# Shaping a minibinder against a putative Microlunatus kinase

The starting design is a helical minibinder of 85 residues, and modelling finds no reliable placement for it on its target, a putative kinase from Microlunatus.

Target: MKQYPVRRATAPTLHLLASPDGSGTSDLARELERSHPAVRFTLDEWMQQLYRLPDDDPGYREFADRCTALIWDTAGQVLGAGTDAVLDWNLWSRSERTAWRDRARIAGFRAVVHLLPGRAGRSDPRFEEPCADEELEIRIVSPERKLPSSLD

Starting design: GVEEFVEKMFEKGFEPEEYEDEINEIVKDLSEEELEEYLREFQSAFKKQIEKRGLSPEEKAEALKNEQKILLFLLKKYREAAAKR

The two are predicted to dock like this:
Amino acid sequence: MKQYPVRRATAPTLHLLASPDGSGTSDLARELERSHPAVRFTLDEWMQQLYRLPDDDPGYREFADRCTALIWDTAGQVLGAGTDAVLDWNLWSRSERTAWRDRARIAGFRAVVHLLPGRAGRSDPRFEEPCADEELEIRIVSPERKLPSSLD
Amino acid sequence: GVEEFVEKMFEKGFEPEEYEDEINEIVKDLSEEELEEYLREFQSAFKKQIEKRGLSPEEKAEALKNEQKILLFLLKKYREAAAKR
Repeated sequence: MKQYPVRRATAPTLHLLASPDGSGTSDLARELERSHPAVRFTLDEWMQQLYRLPDDDPGYREFADRCTALIWDTAGQVLGAGTDAVLDWNLWSRSERTAWRDRARIAGFRAVVHLLPGRAGRSDPRFEEPCADEELEIRIVSPERKLPSSLD
Repeated sequence: GVEEFVEKMFEKGFEPEEYEDEINEIVKDLSEEELEEYLREFQSAFKKQIEKRGLSPEEKAEALKNEQKILLFLLKKYREAAAKR
């Protein structure tokens, strides 16, 4: 019996979020969790469980880096089992988005950045707009558009 | 050790509160570096149990969701213990 290559309907996908003002990310992450389905990983939840740090603590970034590394250890296993994963925090910078794309690519998975709309004409100065030279698969999200049904 | 602890969870369930006393004892004197090492060992042991048991894809995904719940509970207890120091 000859076996033909079978293209998978959907490759395991790491879902990433980018919002110009940070709004809407948690709601979208929950929606993606339900609709794909996907396992959702929320950085704020991990940070709150591990540390209580003032906003100006000089070690905050180092602790966040540790948390995202621990999250990846489990998220990578989820993807390896054939289930999507959602990283539930805002990726403000191009370097962060490309680093997560590279991490997914090295592990053999796809990465999709969901670009949310900012509130009417507002953008946080921290936010670096995604562009084509980042080589990311980007999906633009409308606040009024429903996610695709189970047929996706 | 950690492997026996994880095996017990696969046998008795993944309700974090059932393991509260054990988790408190595990985390009470760990440094941050030791905690990170323990979490990685936990994740490795969890993966071994998933592989050993021949789980379906749906069962693997559910087990990994439960792993996250246990890891978050363990981190919560570590934070509480660290705050008392």

Every structure and binding verdict here comes from computation, not from experiment. Each round makes substitutions in the template, meaning the best binder so far.

## Along binder helices 3 and 4

What does Gln43Asn/Ala82Leu do to the starting design? It is predicted to strengthen binding greatly, and the variant becomes the template. The binder now has a defined position, with Asn43 on helix 3 hydrogen-bonding to target Asp73 and Thr74 and resting against target Thr74 and Gln77. Binder Leu82, on helix 4, makes no lasting contact. Position 43 looks the likelier contributor, but the pair was not separated.

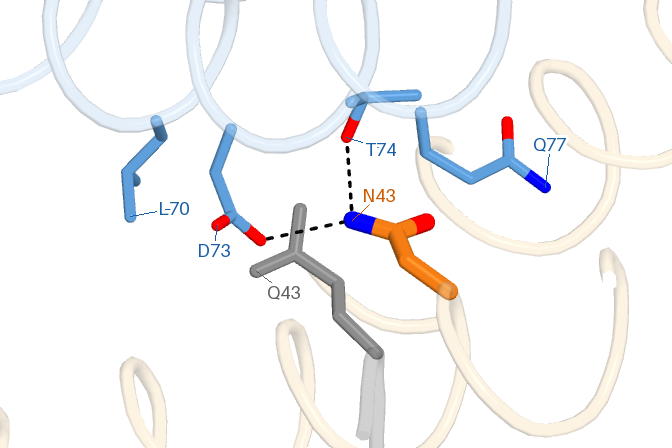
Gln43Asn is shown near target Asp73, Thr74 and Gln77, with the old side chain gray, the new one orange and target residues blue. Only one of the repeated predictions is pictured each time, with dashes for its possible hydrogen bonds; the discussion ignores those that don't recur across predictions.

How does Leu71Gln fare? It underperforms badly in silico. Leu71 on binder helix 4 lies against target Thr74, and with glutamine the binding arrangement becomes uncertain. A polar amide probably suits this spot less well than a hydrocarbon side chain.

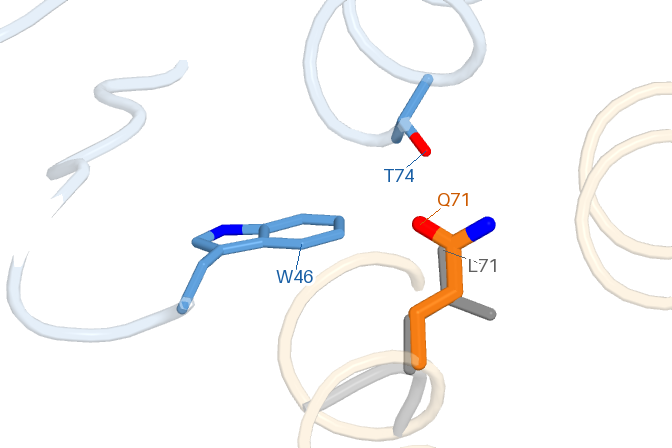
Leu71Gln is overlaid on the template's pose beside target Trp46 and Thr74.

What follows from Arg40Glu/Phe46Leu? The pair is predicted to destabilize the complex severely. On helix 3, binder Arg40 leans on target Asp73 and binder Phe46 grazes target Gln77, whereas the variant cannot be placed reliably. Glutamate may repel the aspartate, though losing the aromatic ring could also matter.

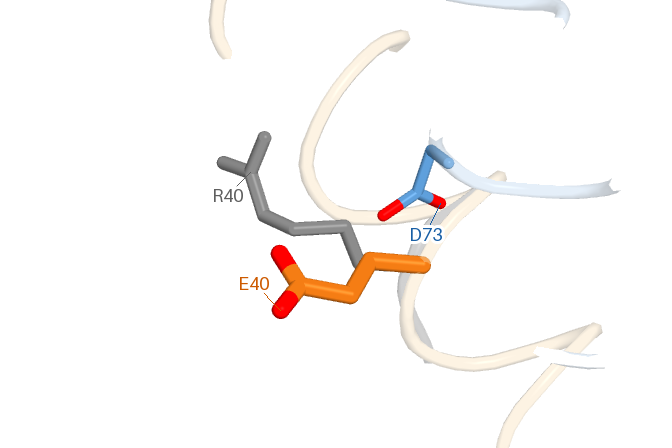
Arg40Glu is superimposed on the template's pose next to target Asp73.

What is the effect of Glu67Met? It is predicted to be neutral and is not kept. Glu67 on binder helix 4 brushes target Thr74 and Gln77, while methionine brushes target Thr74 and Val78. Trading such light contacts apparently gains nothing.

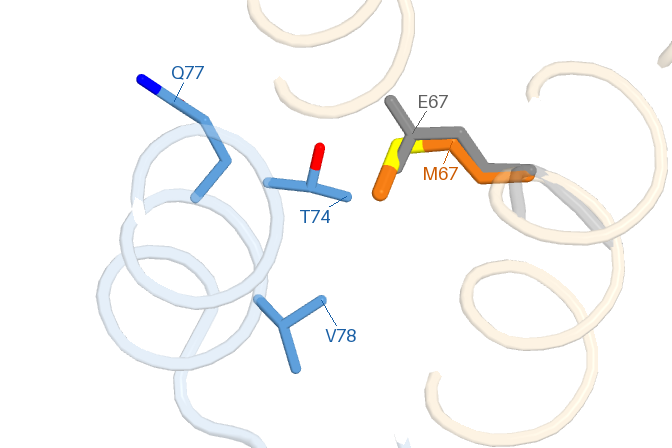
Glu67Met appears with target Thr74, Gln77 and Val78.

## Around target Leu50 and Tyr51

How does the complex respond to Leu75Val? Binding is predicted to weaken sharply. Leu75 on binder helix 4 nestles against target Trp46 and Leu50, and valine leaves the binder without a dependable position. Valine is also hydrophobic, but it may be too short to reach this patch, and it is less favorable in helices.

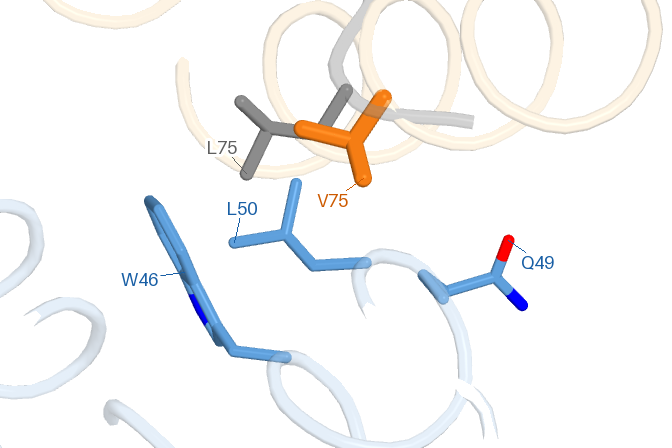
Leu75Val is drawn with target Trp46, Gln49 and Leu50.

What happens with Glu32Asp/Arg79Gln? Predicted binding is about the same, so the template stands. Glu32 on binder helix 3 forms a salt bridge with target Arg66 and a hydrogen bond with target Tyr51, both lost with the shorter aspartate. Arg79 on binder helix 4 lies along target residues 49 to 52 and hydrogen-bonds to the backbone of target Gln49, while glutamine only skims target Leu50 and Tyr51.

Elsewhere, binder Glu36 and Leu39 leave target Leu70, and binder Asn43 loses its hydrogen bond to target Thr74. New packing of binder Leu72 against target Leu50, along with less repulsion from target Arg52, may offset these losses.

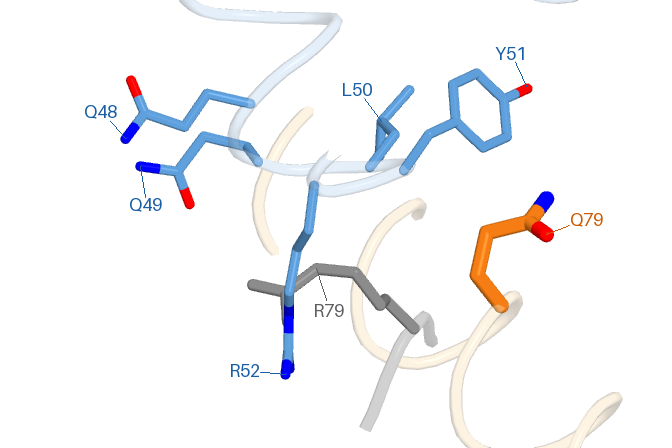
Arg79Gln is shown along the target stretch from Gln48 to Arg52.

## The target's Gly82 loop and Phe41 strand

Where does Lys60Arg lead? It is predicted to stabilize the complex and is carried forward. Lys60 on binder helix 4 touches target Ala81 and hydrogen-bonds to its backbone. Arginine keeps that bond and adds others to target Thr83 and the backbone of target Gly82. Since the charge is unchanged, the gain probably comes from the broad guanidinium group, which can reach several acceptors at once.

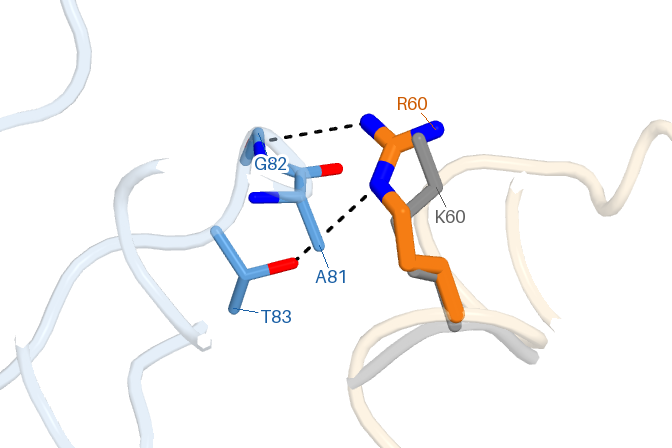
Lys60Arg appears beside target Ala81, Gly82 and Thr83.

How does Glu36Ile/Gln68Leu compare with this template? It is predicted to bind far worse. Either residue at position 36 on binder helix 3 contacts target Leu70. On helix 4, leucine preserves the packing of Gln68 against target Phe41 and Trp46, but cannot make its hydrogen bonds to target Trp46 and the backbone of target Arg40. Leaving those polar groups unpaired is a plausible cost. Binder Arg60 also loses its bond to target Thr83, and binder Arg79 its packing against target Gln49.

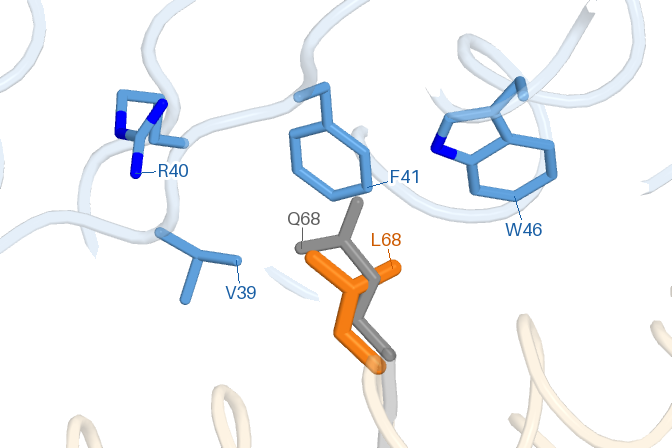
Gln68Leu is drawn among target Val39, Arg40, Phe41 and Trp46.

## On and around the binder's contact face

What about Gln49Glu in the binder? It performs much like the template in silico and is set aside. Neither side chain at this helix 3 position holds a contact with the target, which probably explains why the added charge matters little.

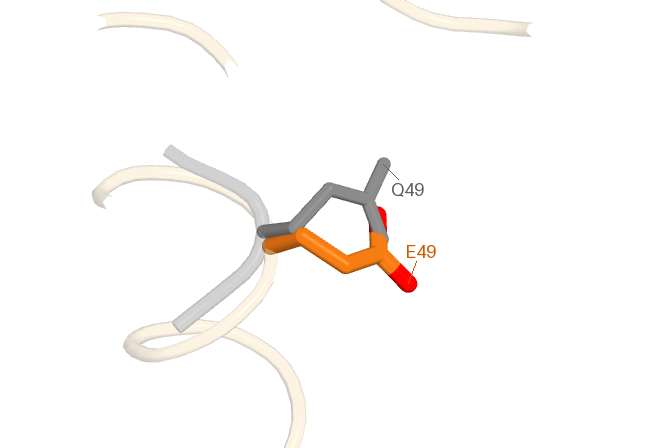
Gln49Glu is shown with no target residue near enough to draw.

What comes of Leu72Phe/Arg79Ala? The combination is predicted to be strongly deleterious. Leu72 on binder helix 4 fits against target Glu45, Trp46 and Gln49, and binder Arg79 covers target residues 49 to 52. The variant has no convincing docked arrangement. Crowding by the ring, the loss of arginine's reach, or both could be responsible.

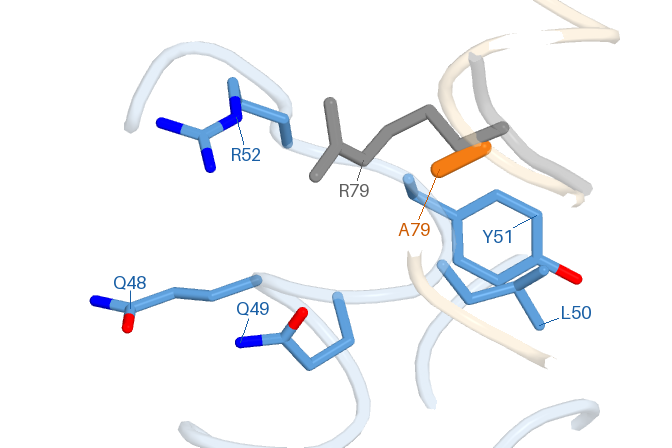
Arg79Ala is overlaid on the template's pose by target Gln48 through Arg52.

How does Glu32Leu/Gln68Met turn out? In silico it underperforms by a wide margin, and its placement becomes unreliable. Neither nonpolar replacement can reproduce the polar links from binder Glu32 to target Tyr51 and Arg66, or from binder Gln68 to target Arg40 and Trp46. Because the Glu32 contacts were lost earlier without a net penalty, suspicion falls on position 68, although it never changes alone.

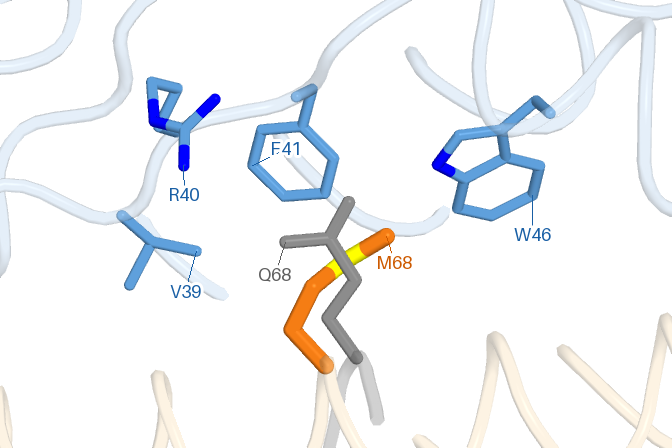
Gln68Met appears with target Val39, Arg40, Phe41 and Trp46.

## Along the target helix from Leu70 to Ala81

What does Leu39Ala/Leu71Phe bring? Predicted binding weakens greatly. Leu39 on binder helix 3 meets target Leu70 and binder Leu71 meets target Thr74, but the variant finds no clear position. Alanine may leave a gap, while phenylalanine may be too bulky for its site.

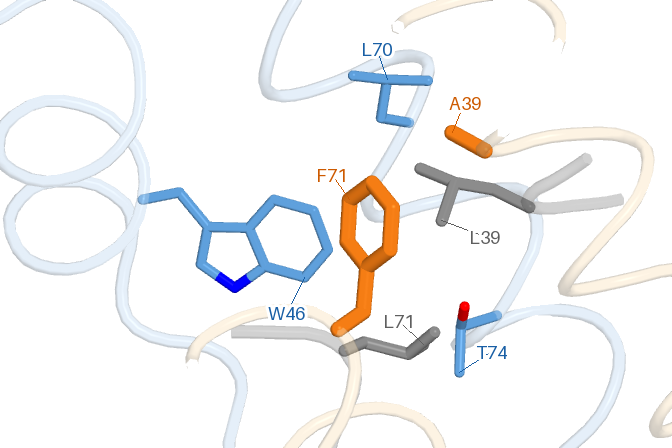
Leu39Ala/Leu71Phe is shown with target Trp46, Leu70 and Thr74.

How does Asn43Leu/Ile70Phe perform? It is predicted to bind better and becomes the template. Binder Leu43 gives up asparagine's hydrogen bond to target Thr74 but still sits against target Thr74 and Gln77, and its backbone now hydrogen-bonds to the latter. Position 70 on binder helix 4 has no persistent target contact before or after.

Elsewhere, binder Glu67 gains a hydrogen bond to target Gln77, binder Leu72 meets target Leu50, and binder Arg79 bonds to that leucine's backbone. Binder Glu32 lets go of target Tyr51 and Arg66. The helices may be settling into a better fit, though neither substitution can take sole credit.

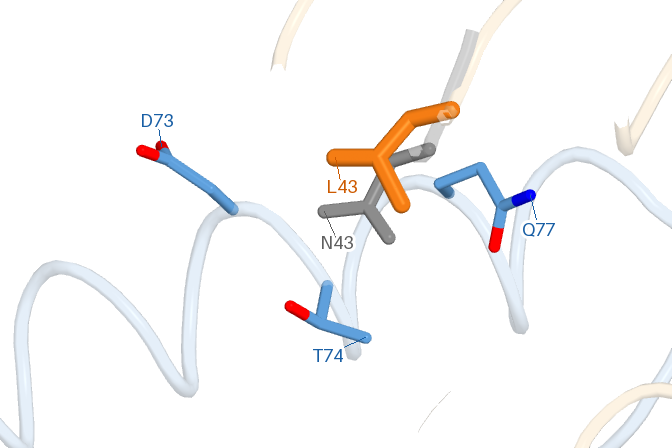
Asn43Leu is drawn beside target Asp73, Thr74 and Gln77.

What results from Phe46Leu/Arg79Tyr? The pair is predicted to destabilize the complex markedly. Binder position 46 loses its faint contact with target Gln77. Tyr79 stays against target Leu50, but lacks arginine's hydrogen bond to that backbone and its contact with target Tyr51. Binder Leu43 loses its packing with target Thr74 and its bond to target Gln77, and binder Lys47 leaves target Gly80. New contacts from binder Leu64 and Leu72, to target Ala81 and Gln49 respectively, apparently fail to compensate.

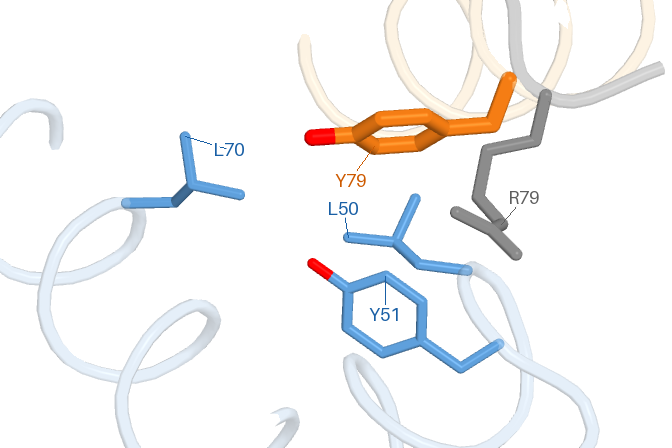
Arg79Tyr appears near target Leu50, Tyr51 and Leu70.

And Leu39Arg/Lys47Leu? This variant is predicted to bind much worse. Binder Arg39 replaces a glancing contact with target Leu70 by a salt bridge to target Asp73. Lys47 on binder helix 3 spans target Gly80 and Ala81, whereas leucine reaches only the alanine. Binder Arg60 also loses its bonds to target Gly82 and Thr83, suggesting that disruption at this loop can outweigh a new salt bridge.

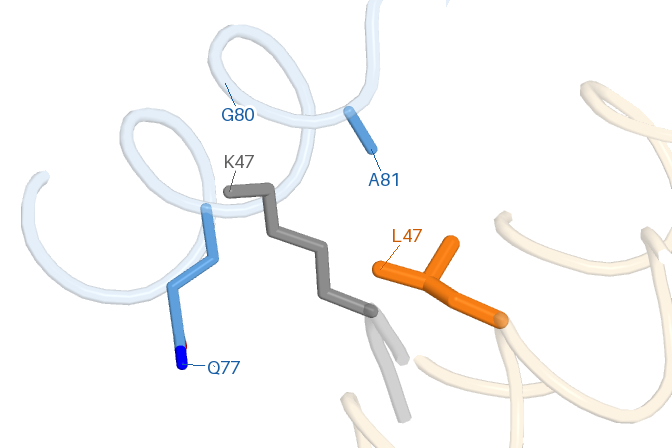
Lys47Leu is shown with target Gln77, Gly80 and Ala81.

What does Leu64Ile/Lys76Tyr do? It is predicted to be highly deleterious, leaving the binder's position in doubt. On helix 4, binder Leu64 tucks against target Val78 and Thr83, and binder Lys76 lies near the similarly charged target Arg52. Removing that repulsion might be expected to help, so isoleucine's different branching or tyrosine's bulk may be the cause.

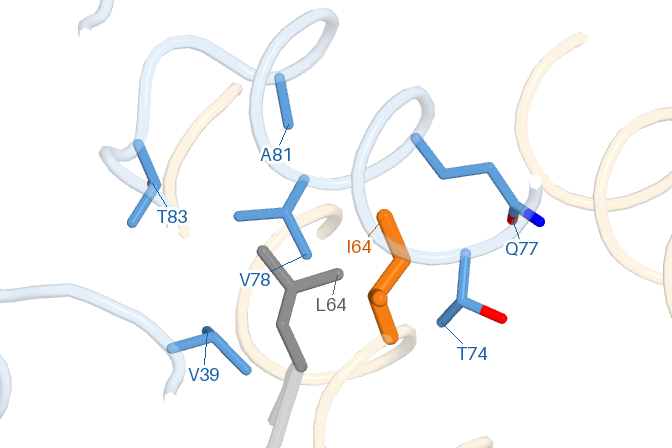
Leu64Ile is drawn among target residues including Val78, Ala81 and Thr83.

## The whole interface

The best design comes from the Asn43Leu/Ile70Phe round. It carries Gln43Leu/Lys60Arg/Ile70Phe/Ala82Leu relative to the start, far outperforms it in silico and has a confidently modelled interface.

Final design: GVEEFVEKMFEKGFEPEEYEDEINEIVKDLSEEELEEYLREFLSAFKKQIEKRGLSPEERAEALKNEQKFLLFLLKKYREALAKR

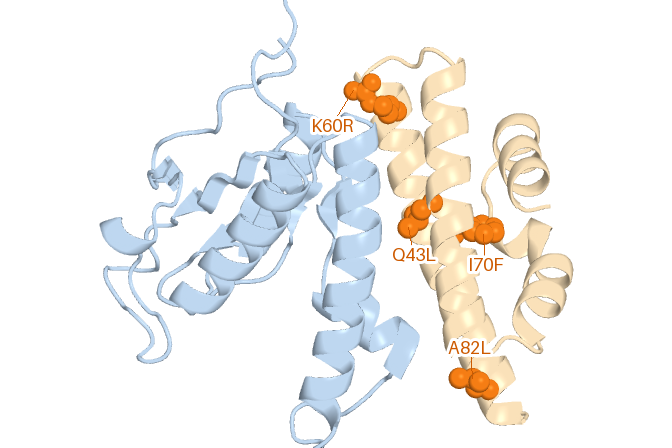
The final complex shows the target in pale blue and the binder in pale orange, with side chains that differ from the start as orange spheres.

The predictions favor a binder face rich in leucine: Leu43 and Leu71 against target Thr74, Leu64 against target Val78, and Leu72 and Leu75 on the target's Trp46 and Leu50 patch. They also favor polar side chains that reach the target's backbone, notably binder Arg60 at target Ala81 and Gly82, and probably binder Gln68 at target Arg40. Binder Lys47, Glu67 and Arg79 add further contacts, though the latter two could be replaced in an earlier template without a net predicted cost.

The clearest changes to avoid, according to the predictions, are polar glutamine at binder position 71 and shorter valine at 75. Paired substitutions suggest, less firmly, avoiding nonpolar residues at binder position 68, aromatic rings at 71 and 72, and changes that pull Arg60 off the target loop.